# Mutating a minibinder against a ubiquitin-like domain-containing protein

The target was a ubiquitin-like domain-containing protein from *Caenorhabditis auriculariae*.

Target sequence: MEISLILTLHDQGGVSHCQKPVTFPDETTIKELSKAINSFWSIHENYQELYHKGKQIISLKSTLRQLHFKDDDVIVVKHAALKCWVNFLSHCDVVNDTKADRNDRKASAYLAIDLSAQLESSKFLLAYADFGTTWVQKRGQALRLIDRLLPAFKESAKAFFASLDPESTVEFEPKTVGIMSGTIAKVNDAELQIKIVVEAYILRLILGITDLNSGNFWC

Starting binder sequence: SSSPYMNSKPFKSFLLSLMKTFLRILKAKGKISEEESEKILNEFKEALEKGDIKKAISMLKEAYKML

In silico complex, binder last:
């Protein structure tokens, strides 16, 4: 006996993104259904979340008959990376918020790029093709912000490397420390900002002391 | 044998934070993969653990050139 079903791919808000009517023998297993969903929407079995009447389907060995499917029943399909999409959009909102703290915007830009890569590697955009334009636009905005900060950071890093040369007269300036520390803290961990600023200041003093100069050290 | 301050915990922590920042930028710009980034970071952490600060700084300079 065959059963006619409606596969419904839901977005992050639980709204139907697309639907596909299908017909299967009632002895079809959930594993076989999962393979068909992958064929239709390019959602690998490990990224599929399947729901029937609001309950998640857990057993891959169960048949449609064993789970009591009837004609015209709906199976809701969600991509596991939908949470990643929500987080990506949230960070992109911060990137584009001109009233937000500039360092918070930069940190969100790096996180948005990481999340955009996870969305790509999970093939999320193959299933949700209509999101592709937004993904490209938002990722591009984050990359442009990163590119804006990179020249100042590279100059600060170059100065740091030069300060490690015992014959160098290059010293850490307060603004060089601030630029490097601000970028490092926002990219990695805010708690490191205080430690790195203190450590960079200590390193400047240590590197400057090697001359045994009789003058005062003034910043 | 480097300056004793270069083997200090605060200096090593600073170098580690700097390498993490370089690798995150390189990943964001598509110049290294996540797998390459993890390999480099682990080798860098090993250099710091052994006190091989010269190697750590050399690795930082190589990553810098890729920025």
């Amino acid at each position: 006996m065959e059963i006619s079903l409606i596969l419904t791919l839901h977005d992050q808000g639980g709204v139907s993104h697309c639907q596909k009517p299908v017909t299967f023998p009632d002895e079809t297993t959930i594993k076989e259904l999962s393979k068909a969903i992958n064929s239709f929407w390019s959602i690998h079995e490990n990224y599929q979340e399947l729901y029937h009447k609001g309950k998640q389907i857990i057993s891959l060995k169960s048949t449609l008959r064993q789970l009591h499917f009837k004609d015209d029943d709906v199976i809701v399909v969600k991509h596991a990376a939908l949470k990643c999409w929500v987080n990506f959009l949230s960070h992109c909102d911060v990137v584009n918020d001109t009233k937000a703290d500039r360092n918070d915007r930069k940190a969100s830009a790096y996180l948005a790029i990481d999340l955009s890569a996870q969305l790509e590697s999970s093939k999320f955009l193959l299933a949700y093709a209509d999101f592709g334009t937004t993904w490209v636009q938002k990722r591009g905005q984050a990359l442009r912000l990163i590119d804006r900060l990179l020249p100042a950071f590279k100059e600060s890093a170059k100065a740091f490397f030069a300060s490690l040369d015992p014959e160098s007269t290059v010293e850490f300036e307060p603004k060089t420390v601030g630029i490097m520390s601000g970028t490092i803290a926002k990219v990695n961990d805010a708690e490191l900002q205080i430690k790195i600023v203190v450590e960079a200041y200590i390193l400047r003093l240590i590197l400057g002391i090697t001359d045994l100069n009789s003058g005062n050290f003034w910043c | 044998s480097s300056s004793p301050y270069m083997n200090s915990k605060p200096f090593k922590s600073f170098l580690l934070s700097l390498m993490k920042t370089f690798l995150r930028i390189l990943k964001a710009k598509g110049k290294i993969s996540e797998e390459e980034s993890e390999k480099i970071l682990n080798e860098f952490k090993e250099a710091l653990e052994k006190g091989d600060i010269k190697k750590a700084i050399s690795m930082l300079k190589e990553a810098y050139k890729m920025l």

All structures and effects on binding came from comparing computed models, and none was measured.

## Round 1: T21N/I25A

In binder helix 1, T21 rested against target F153, and I25 against target Y110 and F153. T21N/I25A appeared to impair predicted binding severely, so the starting design remained the parent sequence. The variant could not be placed reliably. A polar amide and a shortened side chain may both have suited this aromatic surface poorly.

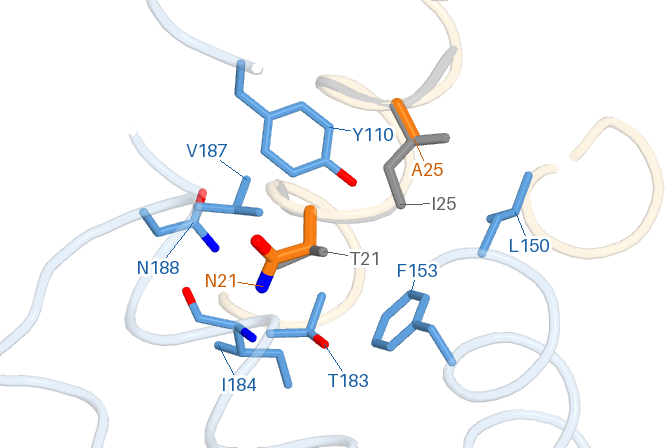
T21N/I25A overlaid on the parent pose near target Y110 and F153, with old side chains gray, new ones orange and target residues blue. Only one of the repeated predictions is pictured each time, with dashes for its possible hydrogen bonds; the text counts only contacts that most of the models share.

## Round 2: L18Y/L60F

Binder L18, in helix 1, touched target F153 and F160, while binder L60, in helix 3, touched target F161. The L18Y/L60F variant was predicted to bind far worse and was dropped. No dependable arrangement emerged, perhaps because the larger rings crowded the target's phenylalanines.

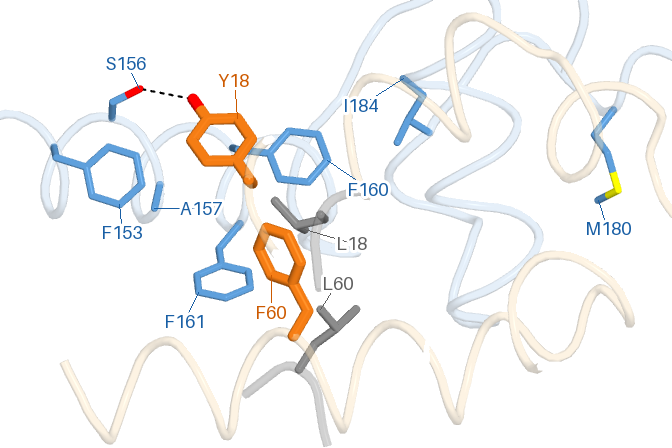
L18Y/L60F beside target F153, F160 and F161.

## Round 3: F22L

F22, in binder helix 1, lay against target F153, A157 and F161. After F22L, the binder was expected to bind far more loosely, and the parent sequence stayed. The variant's position on the target was uncertain. Leucine is also hydrophobic, so this site probably needed the ring's size and flat shape.

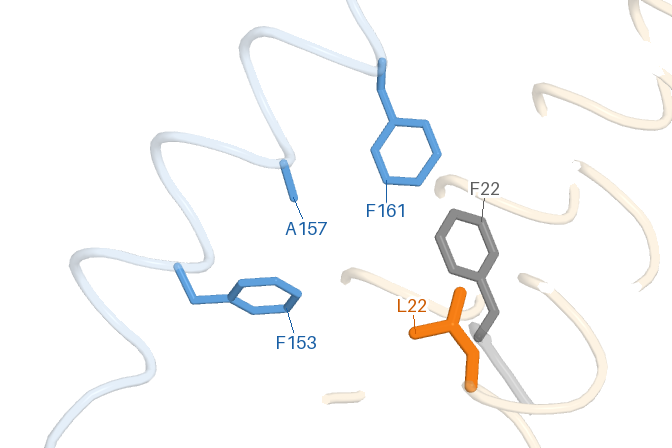
F22L among target F153, A157 and F161.

## Round 4: A28H/K61R

Binder A28, in helix 1, only grazed target I113 and L143, and binder K61, in helix 3, leaned on target F161. For A28H/K61R, the computed consequence was much weaker binding, and the pair was discarded. Without a trustworthy complex, neither mutation could be singled out, although histidine may have been too bulky.

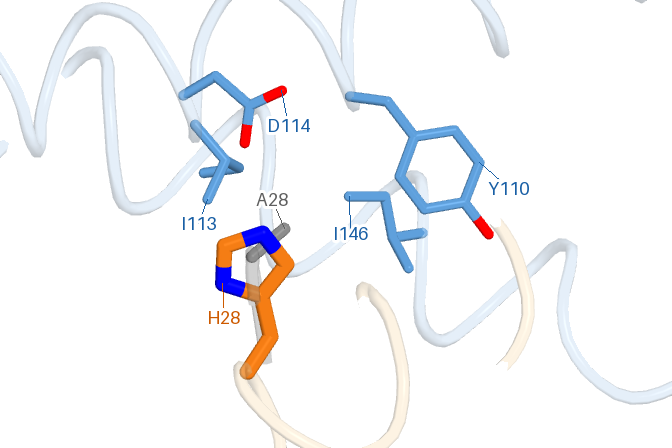
A28H near target Y110, I113, D114 and I146.

## Round 5: Y5F/R24I

Binder Y5, in the N-terminal loop, had no lasting target contact. Binder R24, in helix 1, touched target Y110 and formed a salt bridge with target D114. With Y5F/R24I introduced, predicted affinity rose, and the variant became the parent sequence.

The binder shifted, bringing its F5 against target I194, its I24 against target I113 and D114, and its T21 against target Y110. Added nonpolar contact plausibly outweighed the lost salt bridge, though this round could not divide the credit.

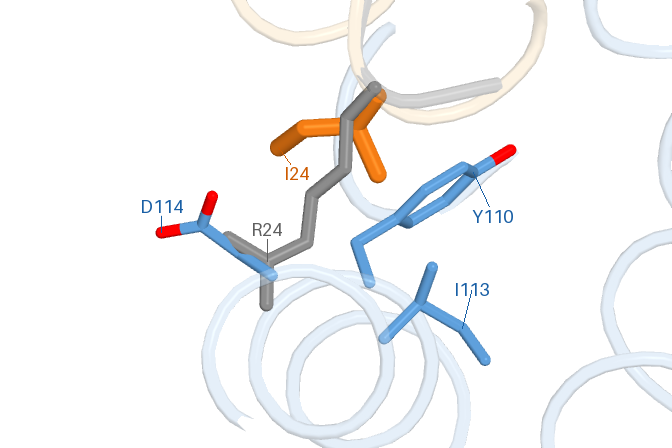
R24I near target Y110, I113 and D114, with the old binder overlaid on the new pose.

## Round 6: F11A/I57V

Binder F11, in helix 1, contacted target F160 and L164, and binder I57, in helix 3, also met L164. F11A/I57V left predicted binding about on par with the parent sequence, which was retained. Binder A11 lost steady contact, V57 still reached target L164, and a shift brought binder F5 onto target I202. That gain may have offset the missing ring.

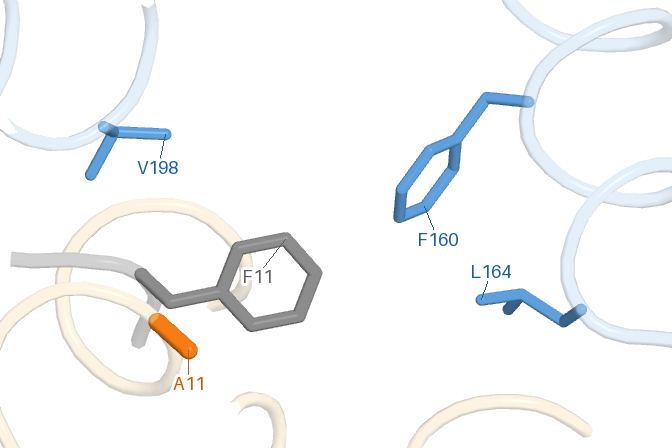
F11A near target F160, L164 and V198.

## Round 7: K29S

K29, in binder helix 1, formed a salt bridge with target D147. K29S appeared to weaken modelled binding and was not kept. The binder moved, and its S29 found no stable partner, probably because serine was too short to reach the aspartate.

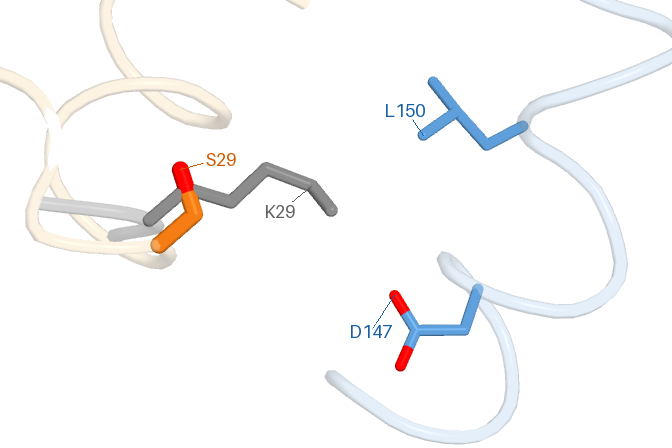
K29S beside target D147 and L150.

## Round 8: I24Q/K61S

Binder I24 sat against target I113 and D114, and binder K61 against target F161. For the I24Q/K61S variant, the computed interface was far weaker, so the parent sequence stood. No convincing binding mode was found. Both mutations may have removed nonpolar contact, since even lysine offers a hydrocarbon stem to an aromatic ring.

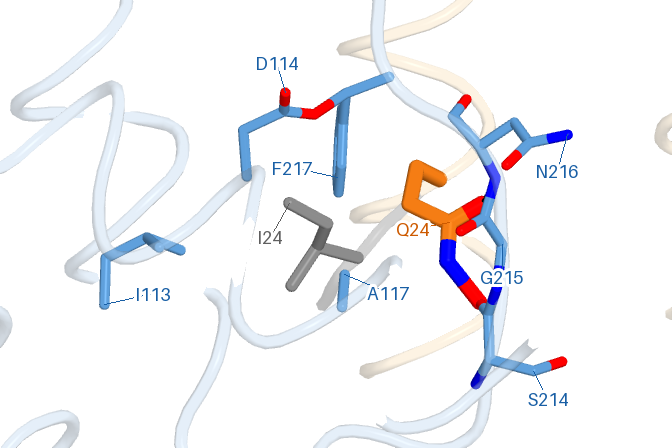
I24Q near target I113, D114 and A117.

## Round 9: M6R/L67F

In the binder's terminal loops, M6 brushed target L164 and L67 touched target K154. After M6R/L67F, the binder was predicted to hold more loosely, and the pair was set aside. In a shifted pose, binder R6 lay against target L164 and hydrogen-bonded to its backbone, while binder F67 met target F153 and K154. These added contacts did not explain the loss.

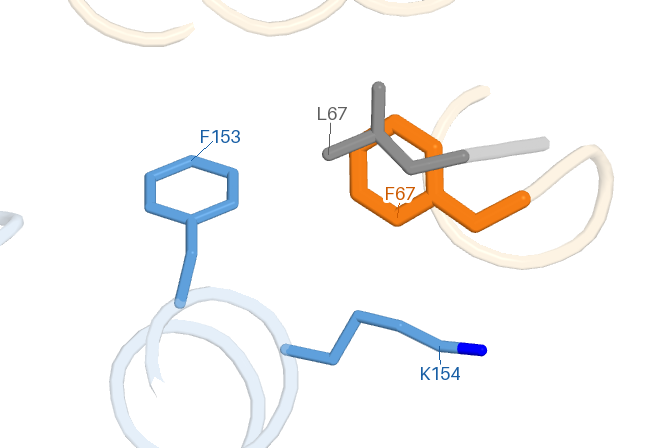
L67F beside target F153 and K154.

## Round 10: F14Y/K29L

In binder helix 1, F14 contacted target F160 and I202, and K29 paired with target D147. The predicted consequence of F14Y/K29L was a large loss of binding, and neither mutation was kept.

After a shift, binder Y14 touched target M180 and I202, binder L29 had no steady partner, and binder T21 left target Y110. Losing the salt bridge probably hurt, as with K29S, and a hydroxyl among nonpolar residues may have added to the cost.

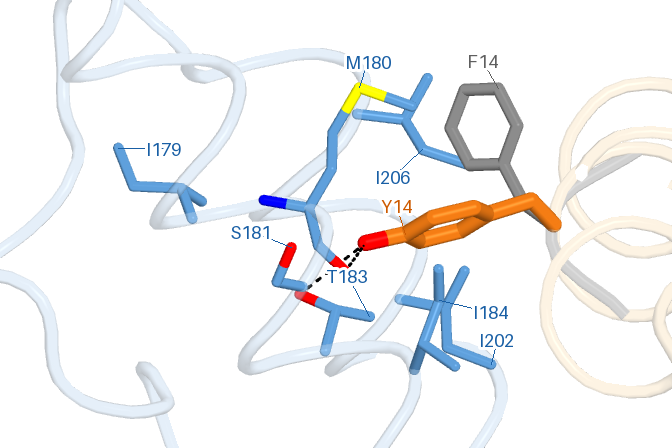
F14Y near target M180, I184 and I202, with the old binder overlaid on the new pose.

## Round 11: I25V/K29H

Binder I25 touched target Y110, L150 and F153, while binder K29 still paired with target D147. With I25V/K29H introduced, computed affinity rose, and both mutations entered the parent sequence.

The binder repositioned, with its V25 keeping target Y110 and L150 but releasing F153, and its H29 hydrogen-bonding to target D147. Unlike serine or leucine, histidine preserved a polar link, and the smaller valine may have let the helix settle. Neither mutation was tested alone.

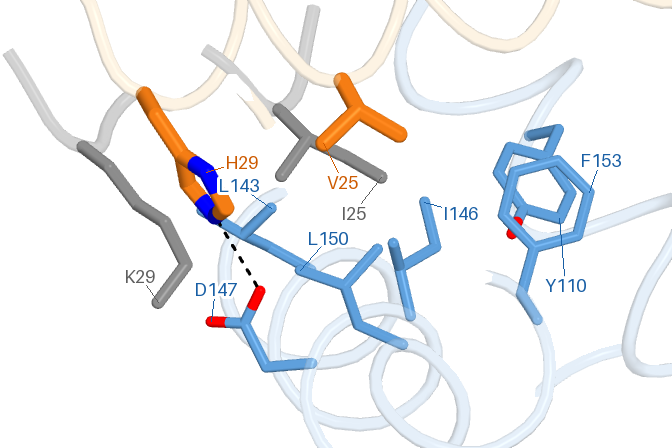
I25V/K29H near target Y110, D147, L150 and F153.

## Round 12: I24R

I24R restored the starting arginine where binder I24 touched target I113 and D114. It made the binder inferior to the parent sequence in predicted binding, so isoleucine stayed. The pose changed, and binder R24 regained target Y110 and the salt bridge to D114. Compact nonpolar packing seemed more valuable here, perhaps because charged groups must shed water to pair.

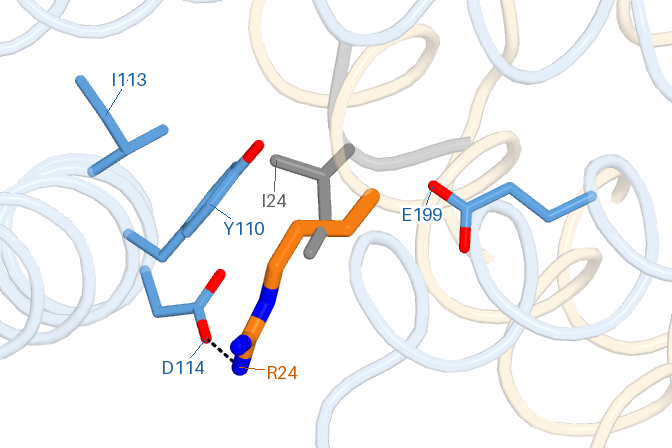
I24R beside target Y110, I113 and D114.

## Round 13: A28G

By now, the backbone of binder A28 hydrogen-bonded to target R139. A28G appeared to improve predicted binding and joined the parent sequence.

Glycine kept that bond, and a shift brought binder K27 onto target A117 and binder H29 onto target L143. Removing the methyl group may have allowed a closer fit, enough to outweigh the new proximity of two negative charges, binder E34 and target D114.

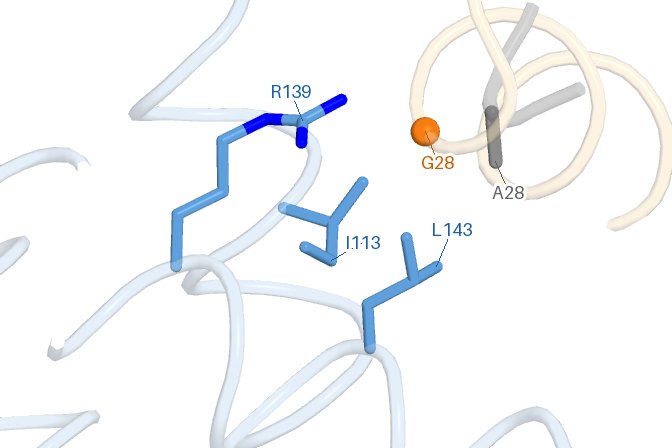
A28G near target I113, R139 and L143.

## Round 14: I24M

Binder I24 now nestled against target Y110, I113 and D114. The I24M variant bound far worse in the model and was rejected. Binder M24 touched target D114 and V187 in an altered pose, while binder K27 lost target A117 and binder E35 lost its hydrogen bond to target S121. Isoleucine's branched shape therefore seemed to matter beyond its hydrophobicity.

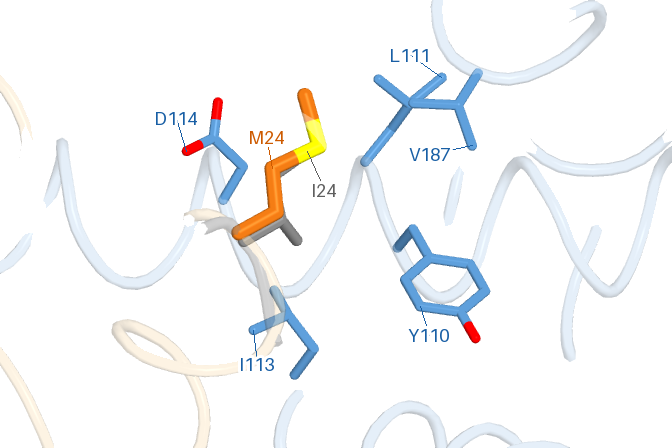
I24M among target Y110, I113, D114 and V187.

## Round 15: F14Y/G28A

Binder F14 lay among target F160, M180, I184, I194 and V197, and the backbone of binder G28 bonded to target R139. After F14Y/G28A, binding was expected to be much looser, and the parent sequence was unchanged.

The binder shifted, and its Y14 retained only target F160. Binder A28 kept the backbone bond, but the contacts gained in round 13 disappeared. Reversing A28G probably explained part of the loss, and tyrosine's hydroxyl may again have suited the nonpolar patch poorly.

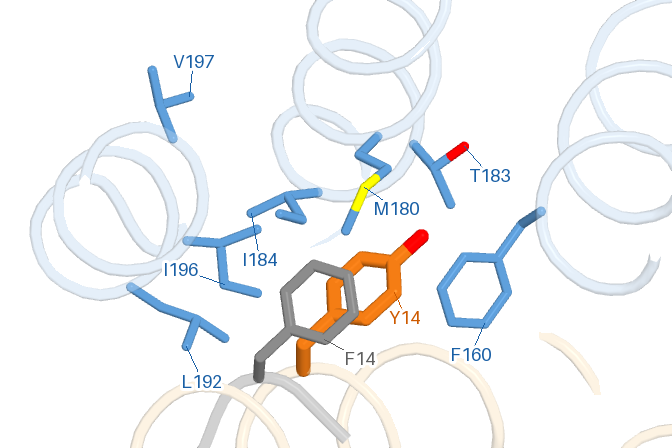
F14Y near target F160, M180, I184 and V197.

## Round 16: F5R/G28R

Binder F5 rested on target A200, Y201 and W218, while binder G28 held its backbone bond to target R139. With F5R/G28R introduced, predicted affinity fell sharply, and the pair was discarded. No reliable complex emerged. Arginine may have disrupted aromatic packing at binder position 5, brought bulk and like charge toward target R139 from position 28, or both.

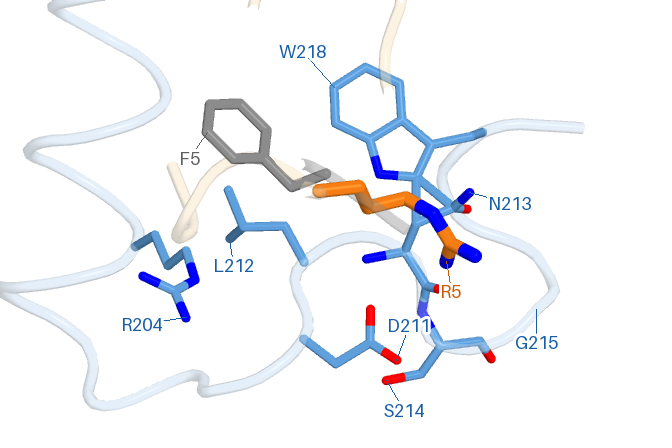
F5R overlaid on the parent pose near target R204, D211 and W218.

## The final design: Y5F/R24I/I25V/A28G/K29H

The best design was the one from round 13. It was predicted to bind far better than the start, and its interface was modelled with confidence.

Final sequence: SSSPFMNSKPFKSFLLSLMKTFLIVLKGHGKISEEESEKILNEFKEALEKGDIKKAISMLKEAYKML

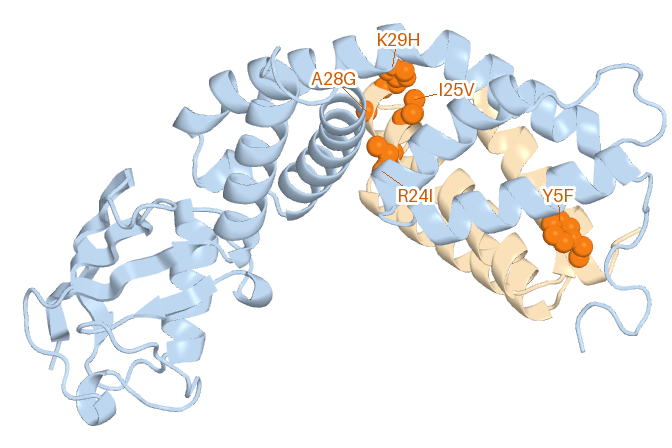
The final complex, with the target pale blue, the binder pale orange and side chains that differ from the start as orange spheres.

## What this target wants from a binder

The predictions favored a hydrophobic face on binder helix 1, with F14, L15, L18 and F22 covering the region around target F153, F160, F161 and M180. Binder L60, K61 and Y64 joined from helix 3 at target F161, and binder F5 reached target Y201 and W218.

Single mutations gave the clearest preferences in the binder: phenylalanine over leucine at 22, isoleucine over arginine or methionine at 24, and glycine over alanine at 28. Position 29 did best with a side chain able to bond to target D147, either lysine or histidine. Paired mutations suggested that valine sufficed at 25 and that positions 11 and 57 tolerated smaller residues.

Less certainly, because these mutations came only in pairs, the predictions argued against tyrosine at binder position 14, larger rings at 18 and 60, bulky residues at 28, and more polar side chains at 5, 21 and 24.